The target is a MoaD/ThiS family protein from a Thermoprotei archaeon, and the sequence may be one domain of it. Proteins of this family are small sulfur carriers with a ubiquitin-like fold.

Target sequence: MIVNDSSMRLYVRFYARIKEEMGREAVNLNVKGSAMNIIDLLRILSKDKKMRKGTLIDYYLQGKLLIAVNEEIIRRNEEGKLILKDGDIIDIMPLPSGG

The binder is a minibinder of 94 residues, built from helices.

Starting sequence: SLSEEEREREVAEEAEAFAELLKELAPDISPYDVEKWVRVFRIVAREVRREGWTKEQQREALVYVLENVEEYIGEEVQEAMLDAVEELLGIDLQ

The predicted pose of the binder on its target:
Amino acid sequence: MIVNDSSMRLYVRFYARIKEEMGREAVNLNVKGSAMNIIDLLRILSKDKKMRKGTLIDYYLQGKLLIAVNEEIIRRNEEGKLILKDGDIIDIMPLPSGG
Amino acid sequence: SLSEEEREREVAEEAEAFAELLKELAPDISPYDVEKWVRVFRIVAREVRREGWTKEQQREALVYVLENVEEYIGEEVQEAMLDAVEELLGIDLQ
């Protein structure tokens, strides 16, 4: 089956404390639009009201997340440059208390 | 780069070795948990091969990734797994 519009399927997985706060282990998204980066994804996910201590994007901005796309960790200077593709798998993990 | 295919082959081989070792260390582990741990291992294996990171940065990311699945496998098995990861990848997680 071929999708006729510019949607893409993203597979997002949450680990440890992030999984607990999201209230789910994973989410499958169908997103409309041409270009989307990690920041855009985090904003979409942050509209979920289940987190107890803020939003996923807030955790990211505070340096509290480790994010991998297709099993490669995204460096801080790369997240605005990486454009997500159909079928991408995103793993979202907490970072240790960094100091 | 021109070596990306070779890196992916090496990561895949290391991940297969890790999966077999994990099944030896935790014979009651579910296939779902094996797949999860193998996924975490591949993330670790790729990270140790990336340029631009100090050994300390690599260690911090790797230890934290490995700790994110700790609650599913038990402390004794986790210690053995960290030792195995150190040996397979040639790193020091302390």
């Amino acid at each position: 089956m071929i999708v006729n519009d510019s949607s893409m399927r993203l597979y997002v997985r949450f680990y440890a404390r992030i999984k607990e706060e999201m209230g789910r282990e994973a989410v499958n998204l169908n997103v409309k639009g041409s270009a989307m980066n990690i920041i855009d994804l985090l904003r979409i996910l942050s509209k979920d009201k289940k987190m107890r201590k803020g939003t996923l994007i807030d955790y990211y901005l505070q340096g509290k997340l480790l994010i991998a796309v297709n099993e490669e960790i995204i460096r801080r200077n790369e997240e605005g440059k990486l454009i997500l593709k159909d079928g991408d798998i995103i793993d979202i993990m907490p970072l240790p208390s960094g100091g | 780069s021109l070596s990306e295919e070779e890196r992916e082959r090496e990561v895949a081989e290391e991940a297969e070795a890790f999966a077999e070792l994990l099944k030896e260390l935790a014979p009651d582990i579910s296939p779902y948990d094996v797949e999860k741990w193998v996924r975490v291992f591949r993330i670790v294996a790729r990270e140790v091969r990336r340029e631009g990171w100090t050994k300390e940065q690599q260690r911090e990311a790797l230890v934290y990734v490995l700790e994110n699945v700790e609650e599913y496998i038990g402390e004794e098995v986790q210690e053995a797994m960290l030792d195995a990861v150190e040996e397979l990848l040639g790193i020091d997680l302390q």

The site on the target is a sheet edged with charge. Its strands offer Y15, L66, A68, M93 and P94, with R13 and D91 among them. Helical R17 and K19 add positive charge, while the loops bring acidic E25, E71 and E72, along with A16, I73, R75, L95 and P96. The binder lays helix 2 and helix 3 across this surface. In helix 2, I43 sits on A68 and I73, while R42 and R46 pair with the target's E71. In helix 3, Y64 covers P94, L95 and P96. Every structure and ranking here is computed, inferred from how a structure prediction model judges the interface, and none is measured. Each step changes the parent sequence, meaning the best design so far.

Step 1 makes R39->H, R42->V and A61->V. The variant ranks far lower, so the parent sequence stays. In the parent, R39 in helix 2 lies against the target's R13 and E71 and hydrogen-bonds to Y15, and R42 forms a salt bridge with E71. A61, in helix 3, has no steady contact. The model finds no reliable bound arrangement for the variant, so its new contacts can't be read. One likely factor is that valine has no charge with which to answer E71.

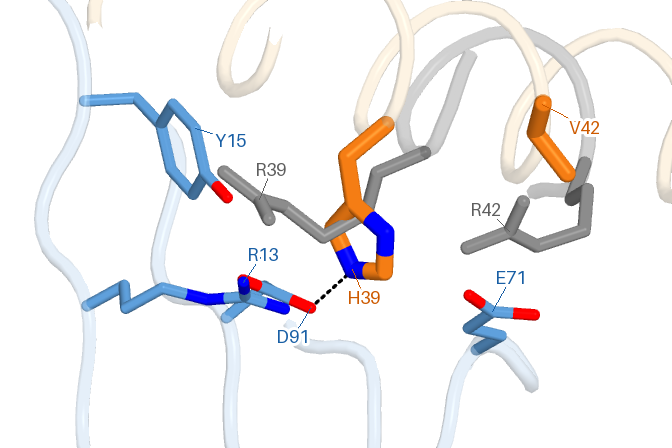
Binder mutations R39->H and R42->V near target residues R13, Y15, E71 and D91, with the old side chains gray, the new ones orange and the target blue. The close-ups each come from a single predicted structure, whose polar contacts are dashed; the text counts only contacts that most of the models share.

Step 2 is a single mutation, W53->F, in a loop. It ranks higher and becomes the new parent sequence. Because it is alone, the gain belongs to it. Yet both the old tryptophan and the new phenylalanine only graze the target's R75, so the contacts don't explain the improvement.

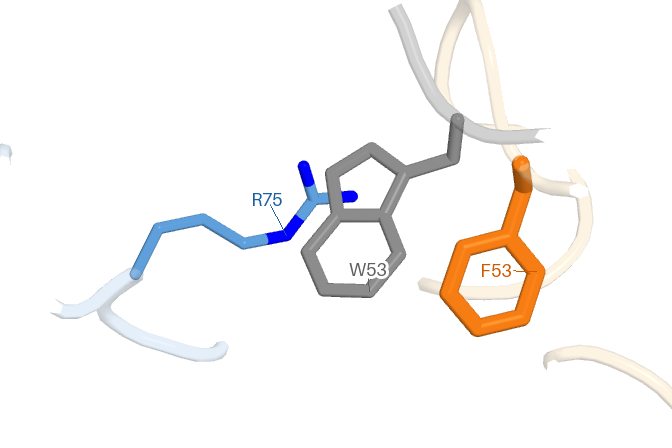
Binder mutation W53->F beside target residue R75.

Step 3 combines R7->E, Y32->E, E51->Q and Q57->E. The result ranks lower, and the F53 parent is kept. Y32, in helix 2, rests on the target's E25 and hydrogen-bonds to it; E32 has no steady contact. A plausible reason is that two acids repel each other. R7 also gives up a slight touch on E72, Q51 gains only a slight one on R75, and position 57 is away from the target before and after.

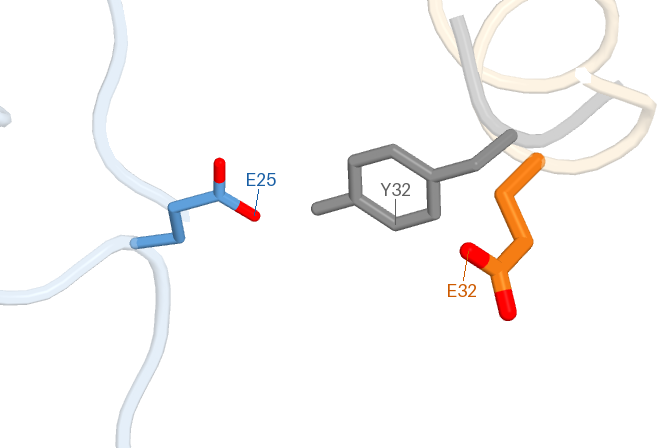
Binder mutation Y32->E beside target residue E25.

Step 4 brings R7->I, E10->R, K36->A and E60->A. This variant ranks far lower and is dropped. K36, in helix 2, lies on the target's Y15 with K19 close by, and A36 still reaches Y15. The larger losses are elsewhere: I43 no longer meets D91 and M93, and R50 loses its hydrogen bond to the backbone of I73. New contacts, including W37 on A16, don't make up for this. The drop may reflect that weakened grip, but which mutation causes it is unclear.

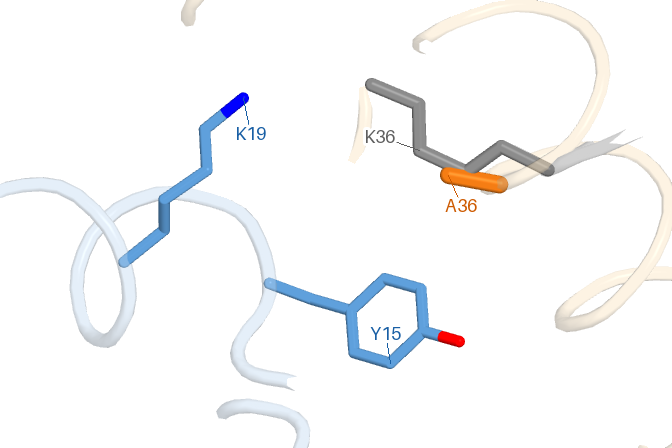
Binder mutation K36->A near target residues Y15 and K19.

Step 5 places three tyrosines in helix 2: K36->Y, R42->Y and E47->Y. It ranks far lower, leaving the parent sequence in place. R42 pairs with the target's E71, and E47 lies on I73 while pairing with R75. Tyrosine is bulky and neutral, so it probably can't replace either salt bridge. No trustworthy pose emerges to show what the new rings do.

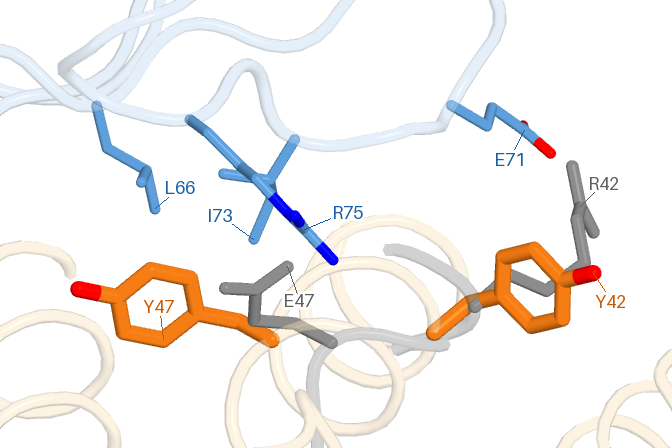
Binder mutations R42->Y and E47->Y near target residues L66, E71, I73 and R75.

Step 6 tests R50->K, N68->L and Y72->E. The combination ranks higher and becomes the parent sequence. At the end of helix 2, R50 spreads over I73, R75 and E78, whereas K50 makes one salt bridge, with E72. In helix 3, N68 only brushes A16, while L68 settles against M93 and P94. Y72 has no steady contact, but E72 pairs with the target's K19 and its side chain hydrogen-bonds to the backbone of A16. An oily residue facing M93 and an acid facing K19 both look like better matches, though the step can't divide the credit.

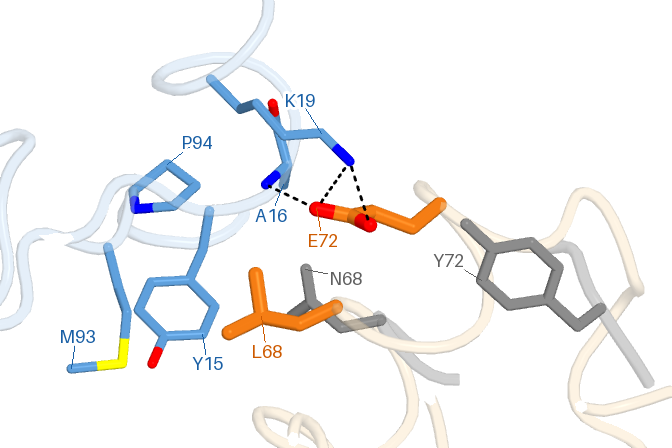
Binder mutations N68->L and Y72->E near target residues Y15, A16, K19, M93 and P94, with the old binder laid onto the new pose.

Step 7 joins K36->P, R39->L, E67->P and L68->W. It ranks far lower and is not carried forward. K36 now also pairs with the target's E25, and R39 still bonds to Y15; neither proline nor leucine can offer those polar contacts. Proline also tends to break helices, and two are introduced here, which may be why the binding pose becomes uncertain.

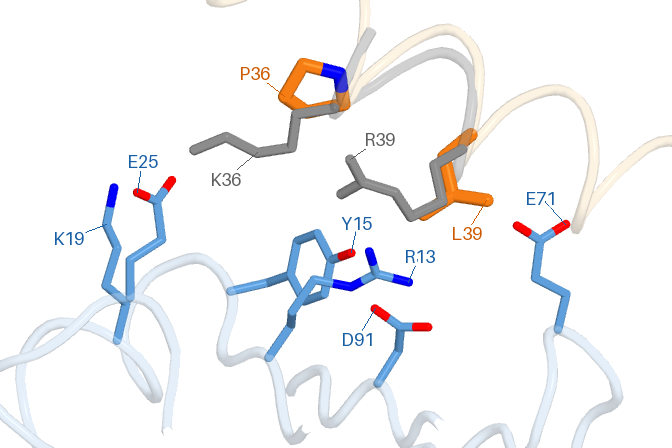
Binder mutations K36->P and R39->L near target residues R13, Y15, K19, E25, E71 and D91, with the variant laid onto the earlier pose.

Step 8 makes gentler swaps: Y32->F, I43->L, E67->A and E71->D. Even so, the variant ranks far lower, and the parent sequence holds. Y32->F removes the hydroxyl, and with it the means to hydrogen-bond to the target's E25. I43 fills a patch of A68, I73 and M93, and leucine is equally oily but shaped differently. The binder's E71 pairs with the target's R17, and aspartate keeps the charge on a shorter arm. With no dependable pose, the lost hydroxyl is only one candidate cause.

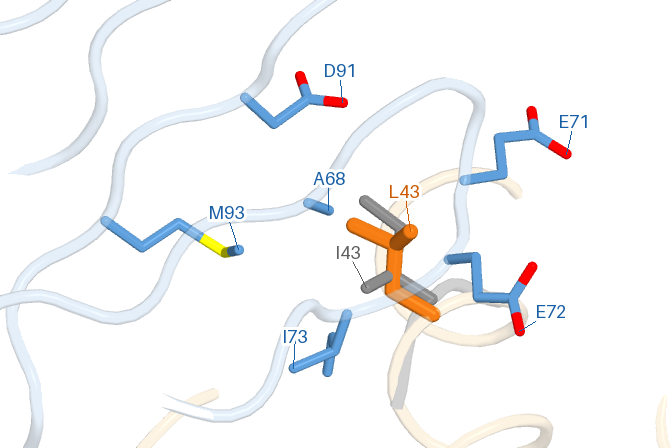
Binder mutation I43->L near target residues A68, E71, E72, I73, D91 and M93.

Step 9 changes R42->P, E51->I and E71->L. The outcome is far lower, so nothing is kept. All three parent residues hold salt bridges: R42 with the target's E71, E51 with R75, and the binder's own E71 with R17. The replacements are uncharged, and losing so much charge pairing at once plausibly undoes the predicted fit.

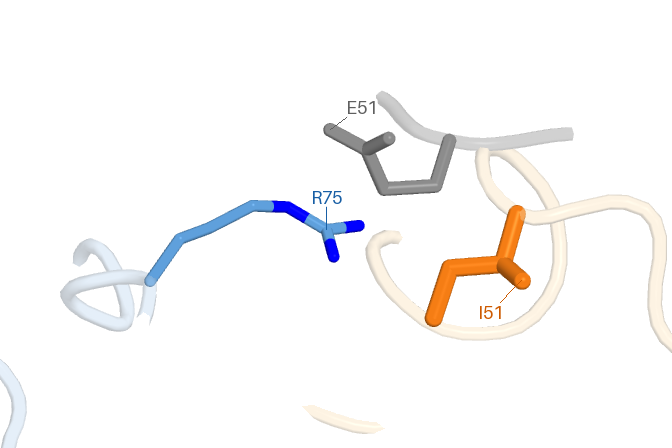
Binder mutation E51->I near target residue R75, with the variant laid onto the earlier pose.

Step 10 stays within helix 2, with V40->T, I43->V and R46->N. It ranks far lower, and the parent sequence remains. V40 lies on Y15 and M93, I43 on the neighboring oily patch, and R46 pairs with the target's E71. The new residues are more polar, smaller and uncharged, respectively. Each could weaken the match, but the model gives no firm pose that would separate them.

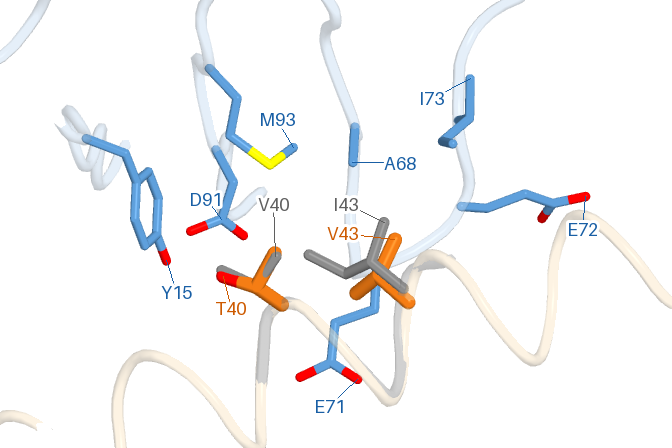
Binder mutations V40->T and I43->V near target residues Y15, A68, E71, E72, I73, D91 and M93, with the variant laid onto the earlier pose.

Step 11 pairs I43->V with K50->Y, E51->A and Y64->S. Again the variant ranks far lower and is set aside. Y64, in helix 3, covers L66, L95 and P96, and its side chain hydrogen-bonds to the backbone of P94. Serine is far too small to cover that area, a likely contributor. K50 and E51 also give up their charges opposite E72 and R75.

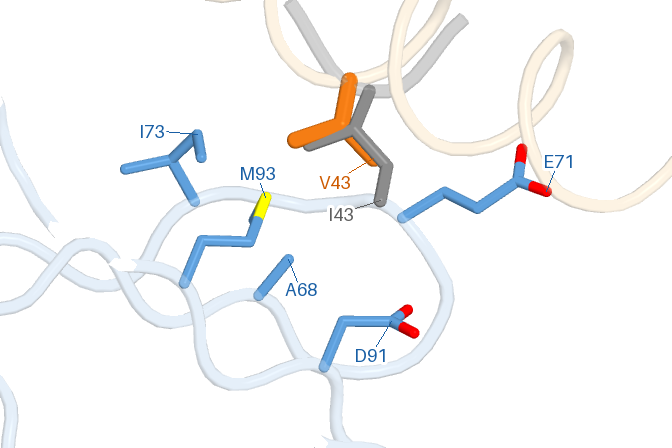
Binder mutation I43->V near target residues A68, E71, I73, D91 and M93.

Step 12 tries R39->H, I43->H and E51->L. It ranks far lower, and the parent sequence is unchanged. Histidine at 43 puts a polar ring where isoleucine meets A68, I73 and M93, which seems a poor match. Position 39 loses an arginine that bonds to Y15, and position 51 loses its acid opposite R75. The pose is too uncertain to rank these causes.

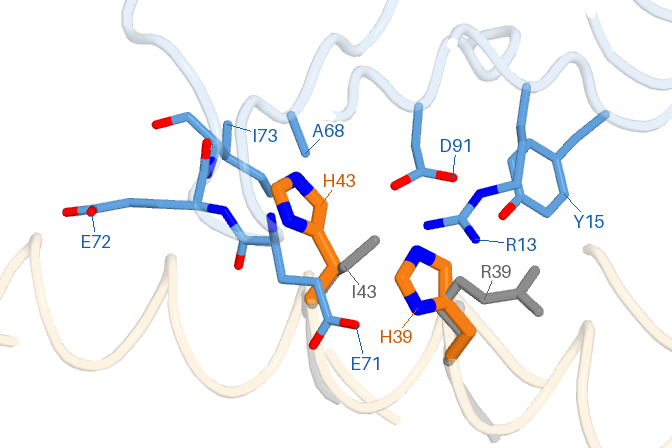
Binder mutations R39->H and I43->H near target residues R13, Y15, A68, E71, E72, I73 and D91, with the variant laid onto the earlier pose.

Step 13 consists of K36->R, R42->Y, Y64->S and E71->Y. The variant ranks far lower and is discarded, but this time its contacts can be read. R36 still lies on Y15 but loses the salt bridge with E25. Y42 touches the target's E71 without pairing with it, S64 keeps P96 but loses L66 and L95, and Y71 no longer pairs with R17. Lost charge pairing and lost oily cover together probably account for the drop.

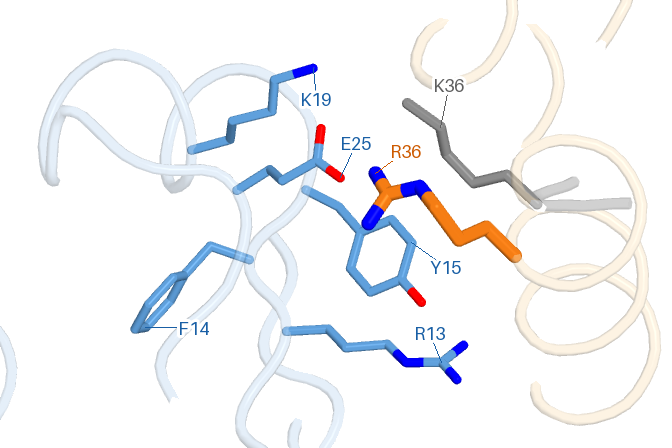
Binder mutation K36->R near target residues R13, F14, Y15, K19 and E25.

Step 14 groups Y32->E, K50->R, E51->Q and E72->Y. It ranks lower, and the parent sequence stays. R50 keeps the salt bridge with the target's E72 and regains a hydrogen bond to the backbone of I73, though it sits near the like-charged R75. Meanwhile E32 loses E25, Q51 only grazes R75, and Y72 loses both A16 and K19. The lost charge pairs may outweigh what R50 gains.

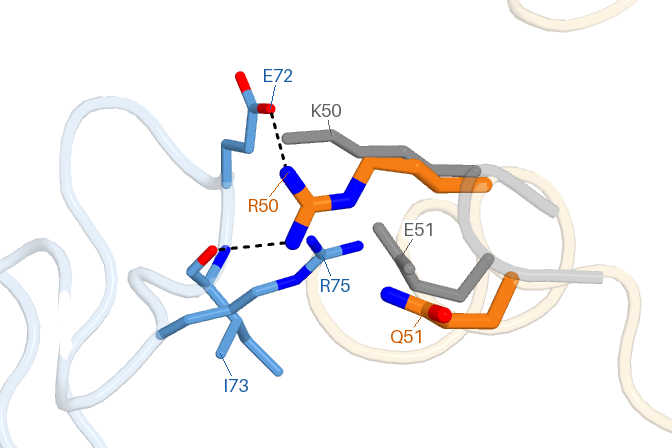
Binder mutations K50->R and E51->Q near target residues E72, I73 and R75.

Step 15 introduces Y32->S, V40->F and E51->Q. This ranks far lower and goes no further. F40 still rests on Y15 and M93, but L68 loses M93, and S32 no longer reaches E25. The bulkier ring may disturb its surroundings, although the other mutations could equally be responsible.

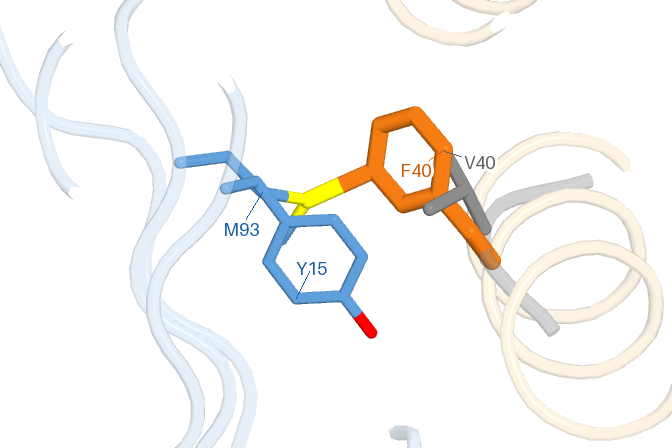
Binder mutation V40->F near target residues Y15 and M93.

Step 16 makes A45->F in helix 2, with Q78->A, L82->F and L88->A in helix 4. It ranks higher and becomes the parent sequence. None of these positions has a steady contact with the target, before or after, so the interface doesn't explain the gain. An effect on the binder's own packing is possible but not shown.

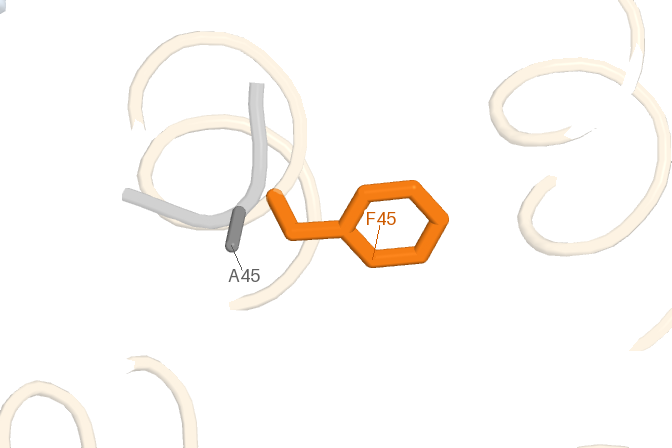
Binder mutation A45->F, with no target residue close enough to be drawn.

This last variant is the best design overall, and it ranks far higher than the starting sequence. It combines W53->F, R50->K, N68->L, Y72->E and the mutations of step 16, and its predicted interface is confident.

Final sequence: SLSEEEREREVAEEAEAFAELLKELAPDISPYDVEKWVRVFRIVFREVRKEGFTKEQQREALVYVLELVEEEIGEEVAEAMFDAVEEALGIDLQ

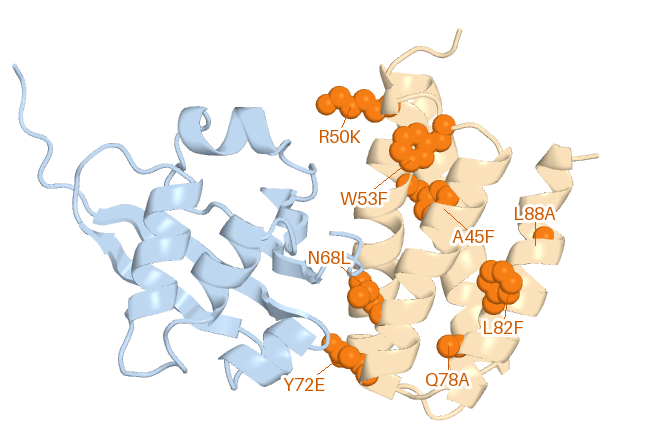
The whole final complex, with the target pale blue, the binder pale orange and the side chains that differ from the start shown as orange spheres.

What the predictions favor is an oily center ringed by matched charges. In helix 2, I43 and V40 cover A68, I73, Y15 and M93; leucine, valine and histidine at 43, and threonine and phenylalanine at 40, all appear only in variants that rank lower. In helix 3, L68 and Y64 extend that cover over M93, P94, L66 and P96, so a medium oily residue and a large aromatic one with a hydroxyl look suitable there.

Around this center, positive R42, R46 and K50 face the target's acidic E71 and E72, and K36 faces E25. Negative E47 and E51 face R75, while the binder's E71 and E72 face R17 and K19. R39 hydrogen-bonds to Y15 despite sitting near R13, and Y32 suits E25 better than glutamate, serine or phenylalanine seems to.

The things to avoid are neutral residues in place of these charges, acids beside E25, proline within the binding helices, and small or polar residues over the oily patch. These lessons carry some doubt, because most mutations are tested in groups. Only W53->F is isolated, and its benefit, like that of step 16, is a reminder that residues with little or no contact can also matter to the predicted ranking.